# Side-chain swaps in a minibinder against an Austropuccinia psidii protein

The target was the retrotransposon gag domain-containing protein of Austropuccinia psidii MF-1.

Target sequence: MKAPECFDGTQTFKVRSFIQSCQLIFHNKLANFSQDRKKVLYATSFLIGRAAKWIEPYLSNLNNQDSSYLFNSWPLFESQLFTLFGNPNEVRKAEAELDGFRMKEGGNVALYIADFRSLGSRIGYWGERALIHNFRKGLASRILDQFAFHPSNIDSLQDLMDISLEIDTRYNERQKEKKPEASKSNYSHH

Starting minibinder: MKRSAEEVLEEIREERKEYGKSEKVDFKKEDIEKILELLKKGDKNEALKLLAKLNRKKSPENPVYRVLFSLFDLDDVDDIEVYEKILKE

Predicted starting complex, target first:
Amino acid sequence: MKAPECFDGTQTFKVRSFIQSCQLIFHNKLANFSQDRKKVLYATSFLIGRAAKWIEPYLSNLNNQDSSYLFNSWPLFESQLFTLFGNPNEVRKAEAELDGFRMKEGGNVALYIADFRSLGSRIGYWGERALIHNFRKGLASRILDQFAFHPSNIDSLQDLMDISLEIDTRYNERQKEKKPEASKSNYSHH
Amino acid sequence: MKRSAEEVLEEIREERKEYGKSEKVDFKKEDIEKILELLKKGDKNEALKLLAKLNRKKSPENPVYRVLFSLFDLDDVDDIEVYEKILKE
Repeated sequence: MKAPECFDGTQTFKVRSFIQSCQLIFHNKLANFSQDRKKVLYATSFLIGRAAKWIEPYLSNLNNQDSSYLFNSWPLFESQLFTLFGNPNEVRKAEAELDGFRMKEGGNVALYIADFRSLGSRIGYWGERALIHNFRKGLASRILDQFAFHPSNIDSLQDLMDISLEIDTRYNERQKEKKPEASKSNYSHH
Repeated sequence: MKRSAEEVLEEIREERKEYGKSEKVDFKKEDIEKILELLKKGDKNEALKLLAKLNRKKSPENPVYRVLFSLFDLDDVDDIEVYEKILKE
């Protein structure tokens, strides 16, 4: 498995490819990367130029609270790279797309989840509560109507997604139990 | 629980192969000795500062400094044992 190219922070289009190269290494060598601290230090070892200058104050005292947060959280490190060295227009575009992103009323919840996660990863800095709010806002009415009858706690985005999938699966099973109609599923792409 | 110094040395050897070098990547024993001395004194911040500088000057093609940097101050590695074994190489 080829090591990542060094990242100097001067070419915004390289942020995602650098992160993806690191993540591929982490996946391929999972036993070596059980701690986020090693993941972040590994990626830091490839930083040069402008990116190296950014990380230097954090390296000067690893026990500092800000340094501890950064070096012990891969998601925070990833988010910082996008914020500092990414394309701000791409981030603003992803924000606009996510804010207006809606599931089609007859749509597939699993597909909606996949697309929502893809858009959310492009932003990088939204908190869990903001993600929960936007995910719920984009659900089809048939899913939203069933939440009033579902007594589960929704403490995380994953909980919300899991419950939405459960509701959609049950809905699809009921449609198969009804006598077939000659109508097709109406999936539309935007 | 803790990873042995031999496991870290094997990681360095694997990185050398994966970086596509057929010849041993050079490092200076002097540099390793300086970092080891700082670690023995408990000067972790100075050791990391030197290691980061060496990594930038010799990277990306020097896996010794890169691996040592990525393992710095991890709970499951004895840094001093690793540095001492590298010097015996």

Every structure and outcome described here was a computed prediction, and none was measured in a laboratory.

(1) The binder swap Arg3→Ile scored far below the starting design, which served as the first reference. The loop arginine had sat near the target's Lys38, a like charge, yet removing it left the candidate without a reliable docking position. The contacts did not explain this.

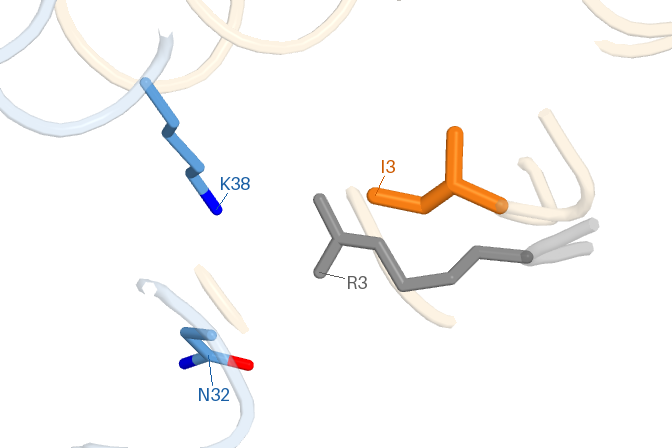
Binder Arg3→Ile near target Asn32 and Lys38, with the old side chain gray, the new one orange and target residues blue. Dashes in these pictures mark polar contacts in a single prediction; the text follows the consensus of the predictions, so the two can differ.

(2) Leu71→Asp, in the binder's fourth helix, was computed to be unfavorable. Packing against target Lys38 became a salt bridge, but the binder shifted, and its Glu11 and Glu15 lost their bridges to target Lys38 and Lys29. The new charge pair may have cost more than it supplied.

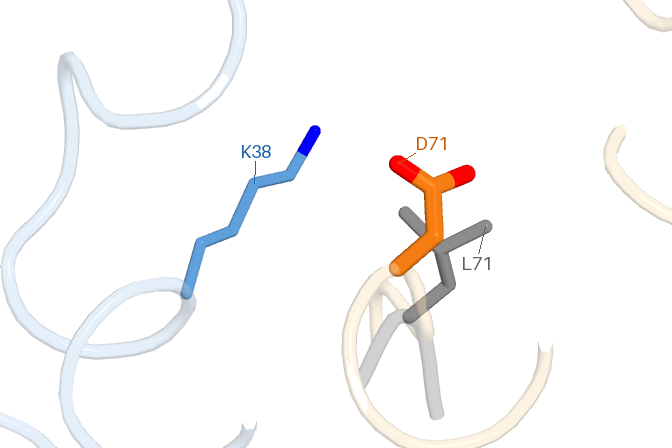
Binder Leu71→Asp beside target Lys38.

(3) Arg3→Tyr brought a large predicted loss. The like-charge pairing with target Lys38 was gone, but the binder could not be placed with confidence. An aromatic ring apparently replaced arginine no better than a branched hydrocarbon had.

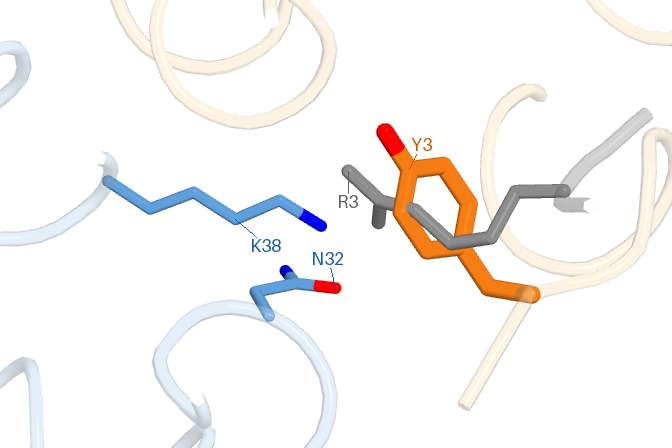
Binder Arg3→Tyr with target Asn32 and Lys38.

(4) Phe69→Pro came out far behind in the prediction. From the fourth helix, phenylalanine had rested against target Leu41, Thr44, Ser45 and Leu59, whereas proline gave no dependable binding arrangement. Proline lacks both the broad ring and a backbone amide hydrogen, so lost packing and a disturbed helix were both plausible causes.

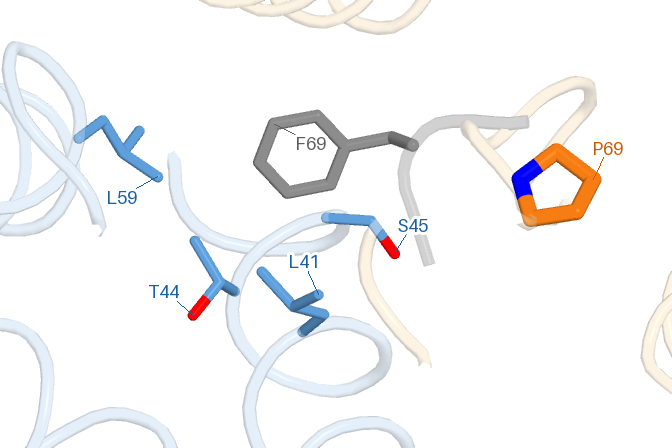
Binder Phe69→Pro, overlaid on the earlier pose, with target Leu41, Thr44, Ser45 and Leu59.

(5) Leu71→Trp was predicted to bind more tightly and became the reference. The larger side chain kept the packing on target Lys38 and also reached Asn32. Binder Arg3 left the vicinity of Lys38 and hydrogen-bonded to the target's Ala31 backbone, while the backbone of binder Asp73 bonded to target Arg37. These additions seemingly outweighed the lost contacts of binder Glu18 and Tyr19 with target Lys29 and Ala3.

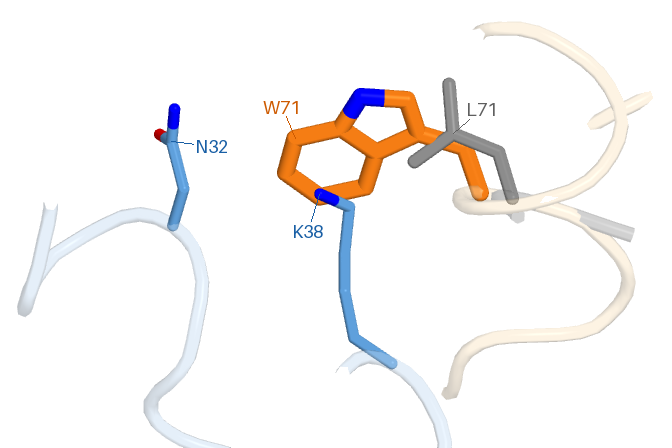
Binder Leu71→Trp beside target Asn32 and Lys38.

(6) Phe72→Ile scored far below the new reference. The loop phenylalanine had leaned on target Leu62, but isoleucine found no steady partner, and binder Trp71 parted from target Asn32. Despite new contacts elsewhere, the smaller, branched residue may have unsettled this stretch of the binder.

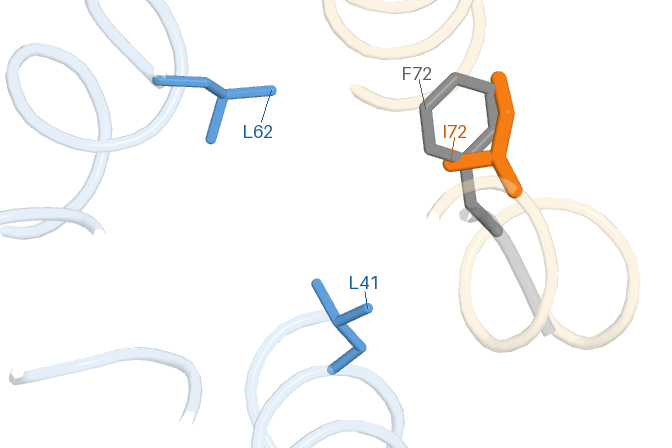
Binder Phe72→Ile with target Leu41 and Leu62.

(7) Arg66→Glu, a charge reversal in the fourth helix, was a predicted loss. Arginine had lain against target Ser45 and Phe46. Glutamate kept Phe46, touched target Ala3 and Tyr42, and hydrogen-bonded to that tyrosine. The binder also moved, separating its Arg3 from target Ala31 and its Leu48 from target Leu62, which perhaps outweighed the local additions.

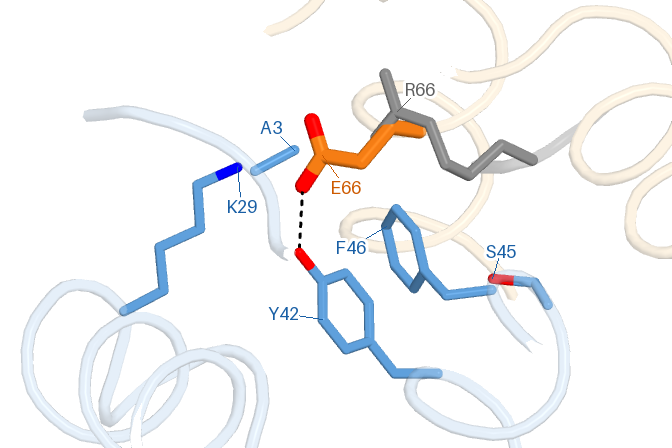
Binder Arg66→Glu among target Ala3, Tyr42, Ser45 and Phe46.

(8) Glu18→Tyr scored level with the reference and was not kept. This first-helix glutamate had only grazed target Met1, whereas tyrosine packed against both Met1 and Lys2. Chain ends are often mobile, so contact there may have been worth little.

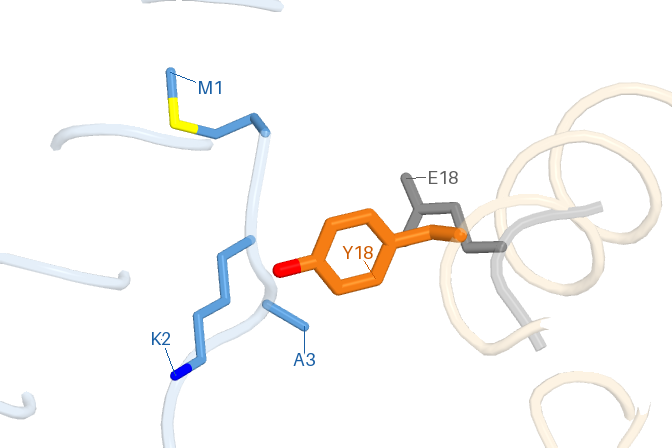
Binder Glu18→Tyr near target Met1, Lys2 and Ala3.

(9) Ser70→Ile was computed to be strongly unfavorable. Isoleucine retained serine's contact with target Tyr42 and added Lys38, but binder Arg3, Trp71 and Asp73 lost their links to target Ala31, Asn32 and Arg37. Extra bulk at this fourth-helix site probably disturbed the surrounding fit.

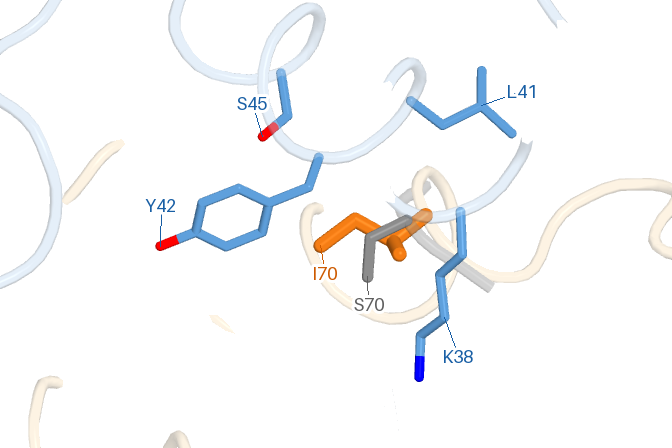
Binder Ser70→Ile with target Lys38, Leu41, Tyr42 and Ser45.

(10) Asn45→Arg, in the binder's third helix, was predicted to bind much more weakly. Asparagine had hydrogen-bonded to target Asn61 and the backbone of Leu62. Arginine engaged target Ser60 instead, and binder Trp71 and Asp73 lost hold of target Asn32 and Arg37. The short amide appeared to suit this target loop better.

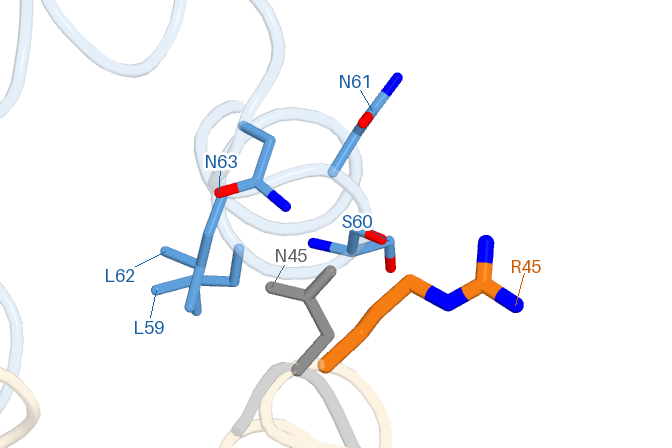
Binder Asn45→Arg beside target Ser60, Asn61 and Leu62.

(11) Asn55→His left the prediction essentially unchanged and was set aside. Both side chains hydrogen-bonded from the third helix to the backbone of target Ser45. The binder shifted and traded several other contacts, apparently with little net effect.

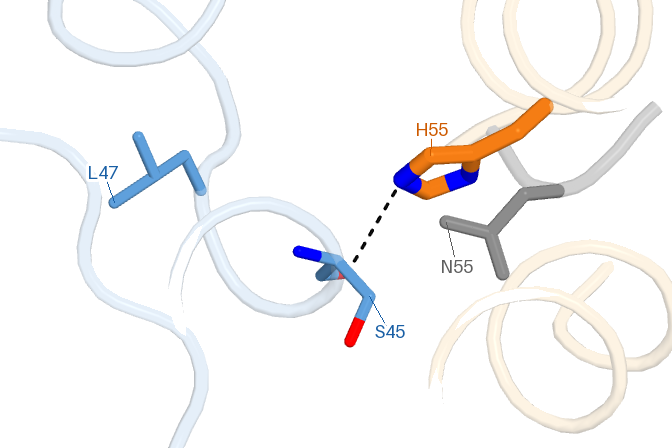
Binder Asn55→His near target Ser45 and Leu47.

(12) Leu48→Ile came out ahead in the prediction and joined Trp71 in the reference. Like leucine, isoleucine packed from the third helix against target Leu59 and Leu62, while binder Phe72 lost its contact with Leu62. The different branching may have suited this hydrophobic patch, but the contacts alone did not account for the gain.

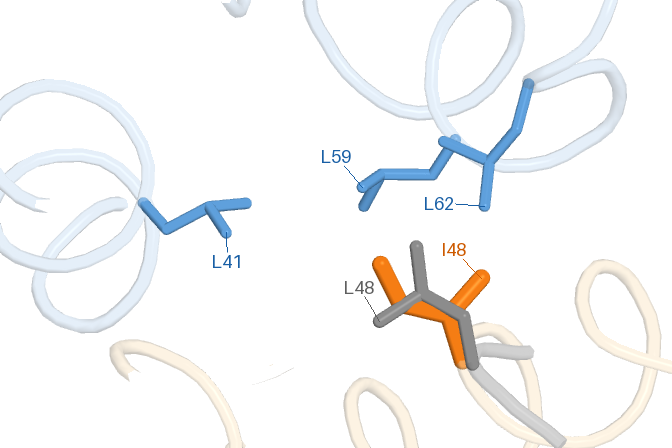
Binder Leu48→Ile with target Leu41, Leu59 and Leu62.

(13) Ser59→Gln scored about the same as the updated reference and was not retained. The loop serine had no consistent target partner, while the longer glutamine hydrogen-bonded to the backbone of target Ser45. That bond may merely have replaced one to water.

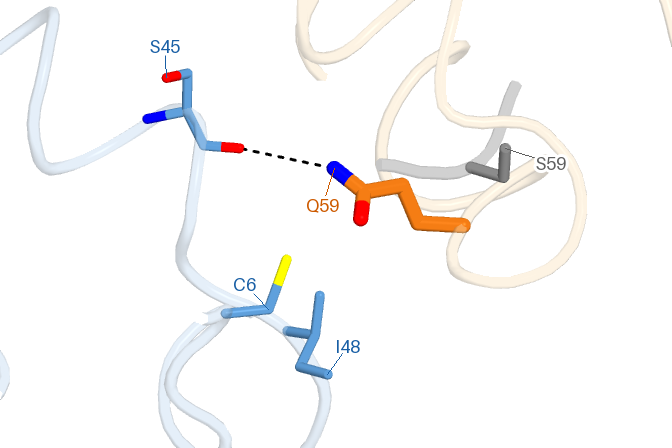
Binder Ser59→Gln near target Cys6, Ser45 and Ile48.

(14) Arg3→Met scored below the reference. Arginine had hydrogen-bonded to the backbone of target Ala31, which methionine, lacking a side-chain donor, only brushed. Binder Phe72 regained target Leu62 without offsetting the loss. The missing bond could not be the whole explanation at position 3, since isoleucine and tyrosine had fallen behind before it formed.

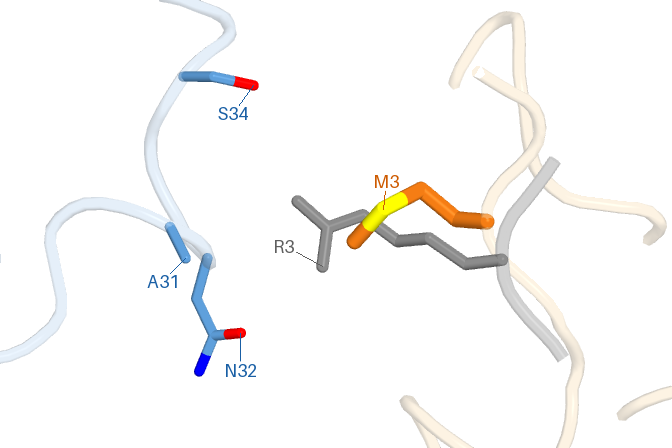
Binder Arg3→Met beside target Ala31, Asn32 and Ser34.

(15) Ser70→Phe produced a large predicted loss. In this reference, serine hydrogen-bonded to target Lys38 and touched Tyr42; with phenylalanine, no convincing complex emerged. Together with the isoleucine candidate, this suggested a site with room only for a small residue.

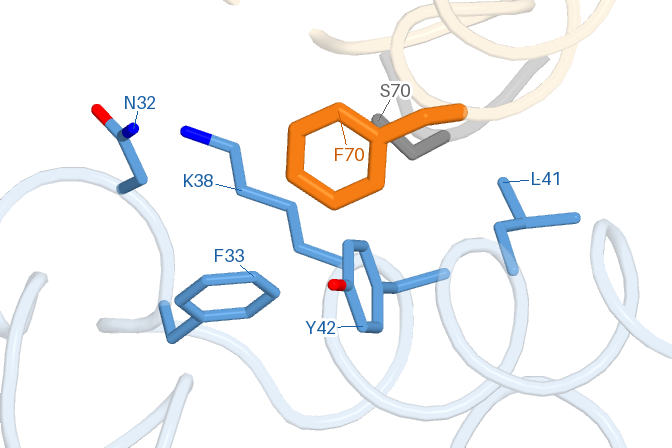
Binder Ser70→Phe among target Asn32, Phe33, Lys38, Leu41 and Tyr42.

(16) Trp71→Ser came out about even in the prediction, so tryptophan stayed. Packing on target Asn32 and Lys38 gave way to a hydrogen bond with Lys38. Binder Glu11, Glu18 and Asn55 gained contacts with target Asn32, Lys29 and Ser45, while binder Arg3 and Arg66 lost theirs with target Ala31 and Ser45. These exchanges may have compensated for the missing ring.

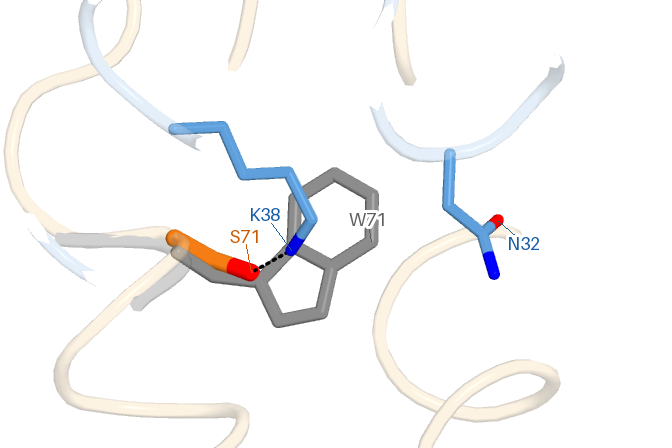
Binder Trp71→Ser with target Asn32 and Lys38.

The best design overall was candidate 12, carrying Leu48→Ile + Leu71→Trp. It scored far above the starting design, and its interface was predicted with confidence.

Final minibinder: MKRSAEEVLEEIREERKEYGKSEKVDFKKEDIEKILELLKKGDKNEAIKLLAKLNRKKSPENPVYRVLFSWFDLDDVDDIEVYEKILKE

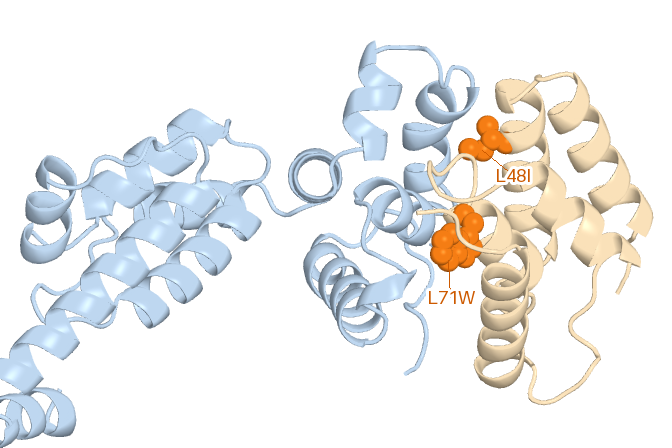
The final complex, with the target pale blue, the binder pale orange and the side chains changed by Leu48→Ile + Leu71→Trp as orange spheres.

Against this target, the predictions favored hydrophobic packing surrounded by polar contacts. Binder Phe69 and Ile48 covered the target patch formed by Leu41, Leu59 and Leu62. Near target Lys38, the binder did best with a small serine at position 70, while position 71 accepted tryptophan or serine but fared worse with aspartate. The predictions also preferred a short amide at binder position 45, facing the target's Leu62 backbone, and arginine at positions 3 and 66, facing target Ala31 and Phe46. Either donor, asparagine or histidine, served at position 55. Phenylalanine was favored over isoleucine at 72, although its contact with target Leu62 proved dispensable. Binder Glu11 and Glu15 paired with target Lys38 and Lys29 but were never varied.

The changes to avoid in the binder, according to the predictions, were proline at 69, bulk at 70, a long basic side chain at 45, charge reversal at 66 and hydrophobic or aromatic residues at 3. Extra contacts from positions 18 and 59 brought no predicted gain.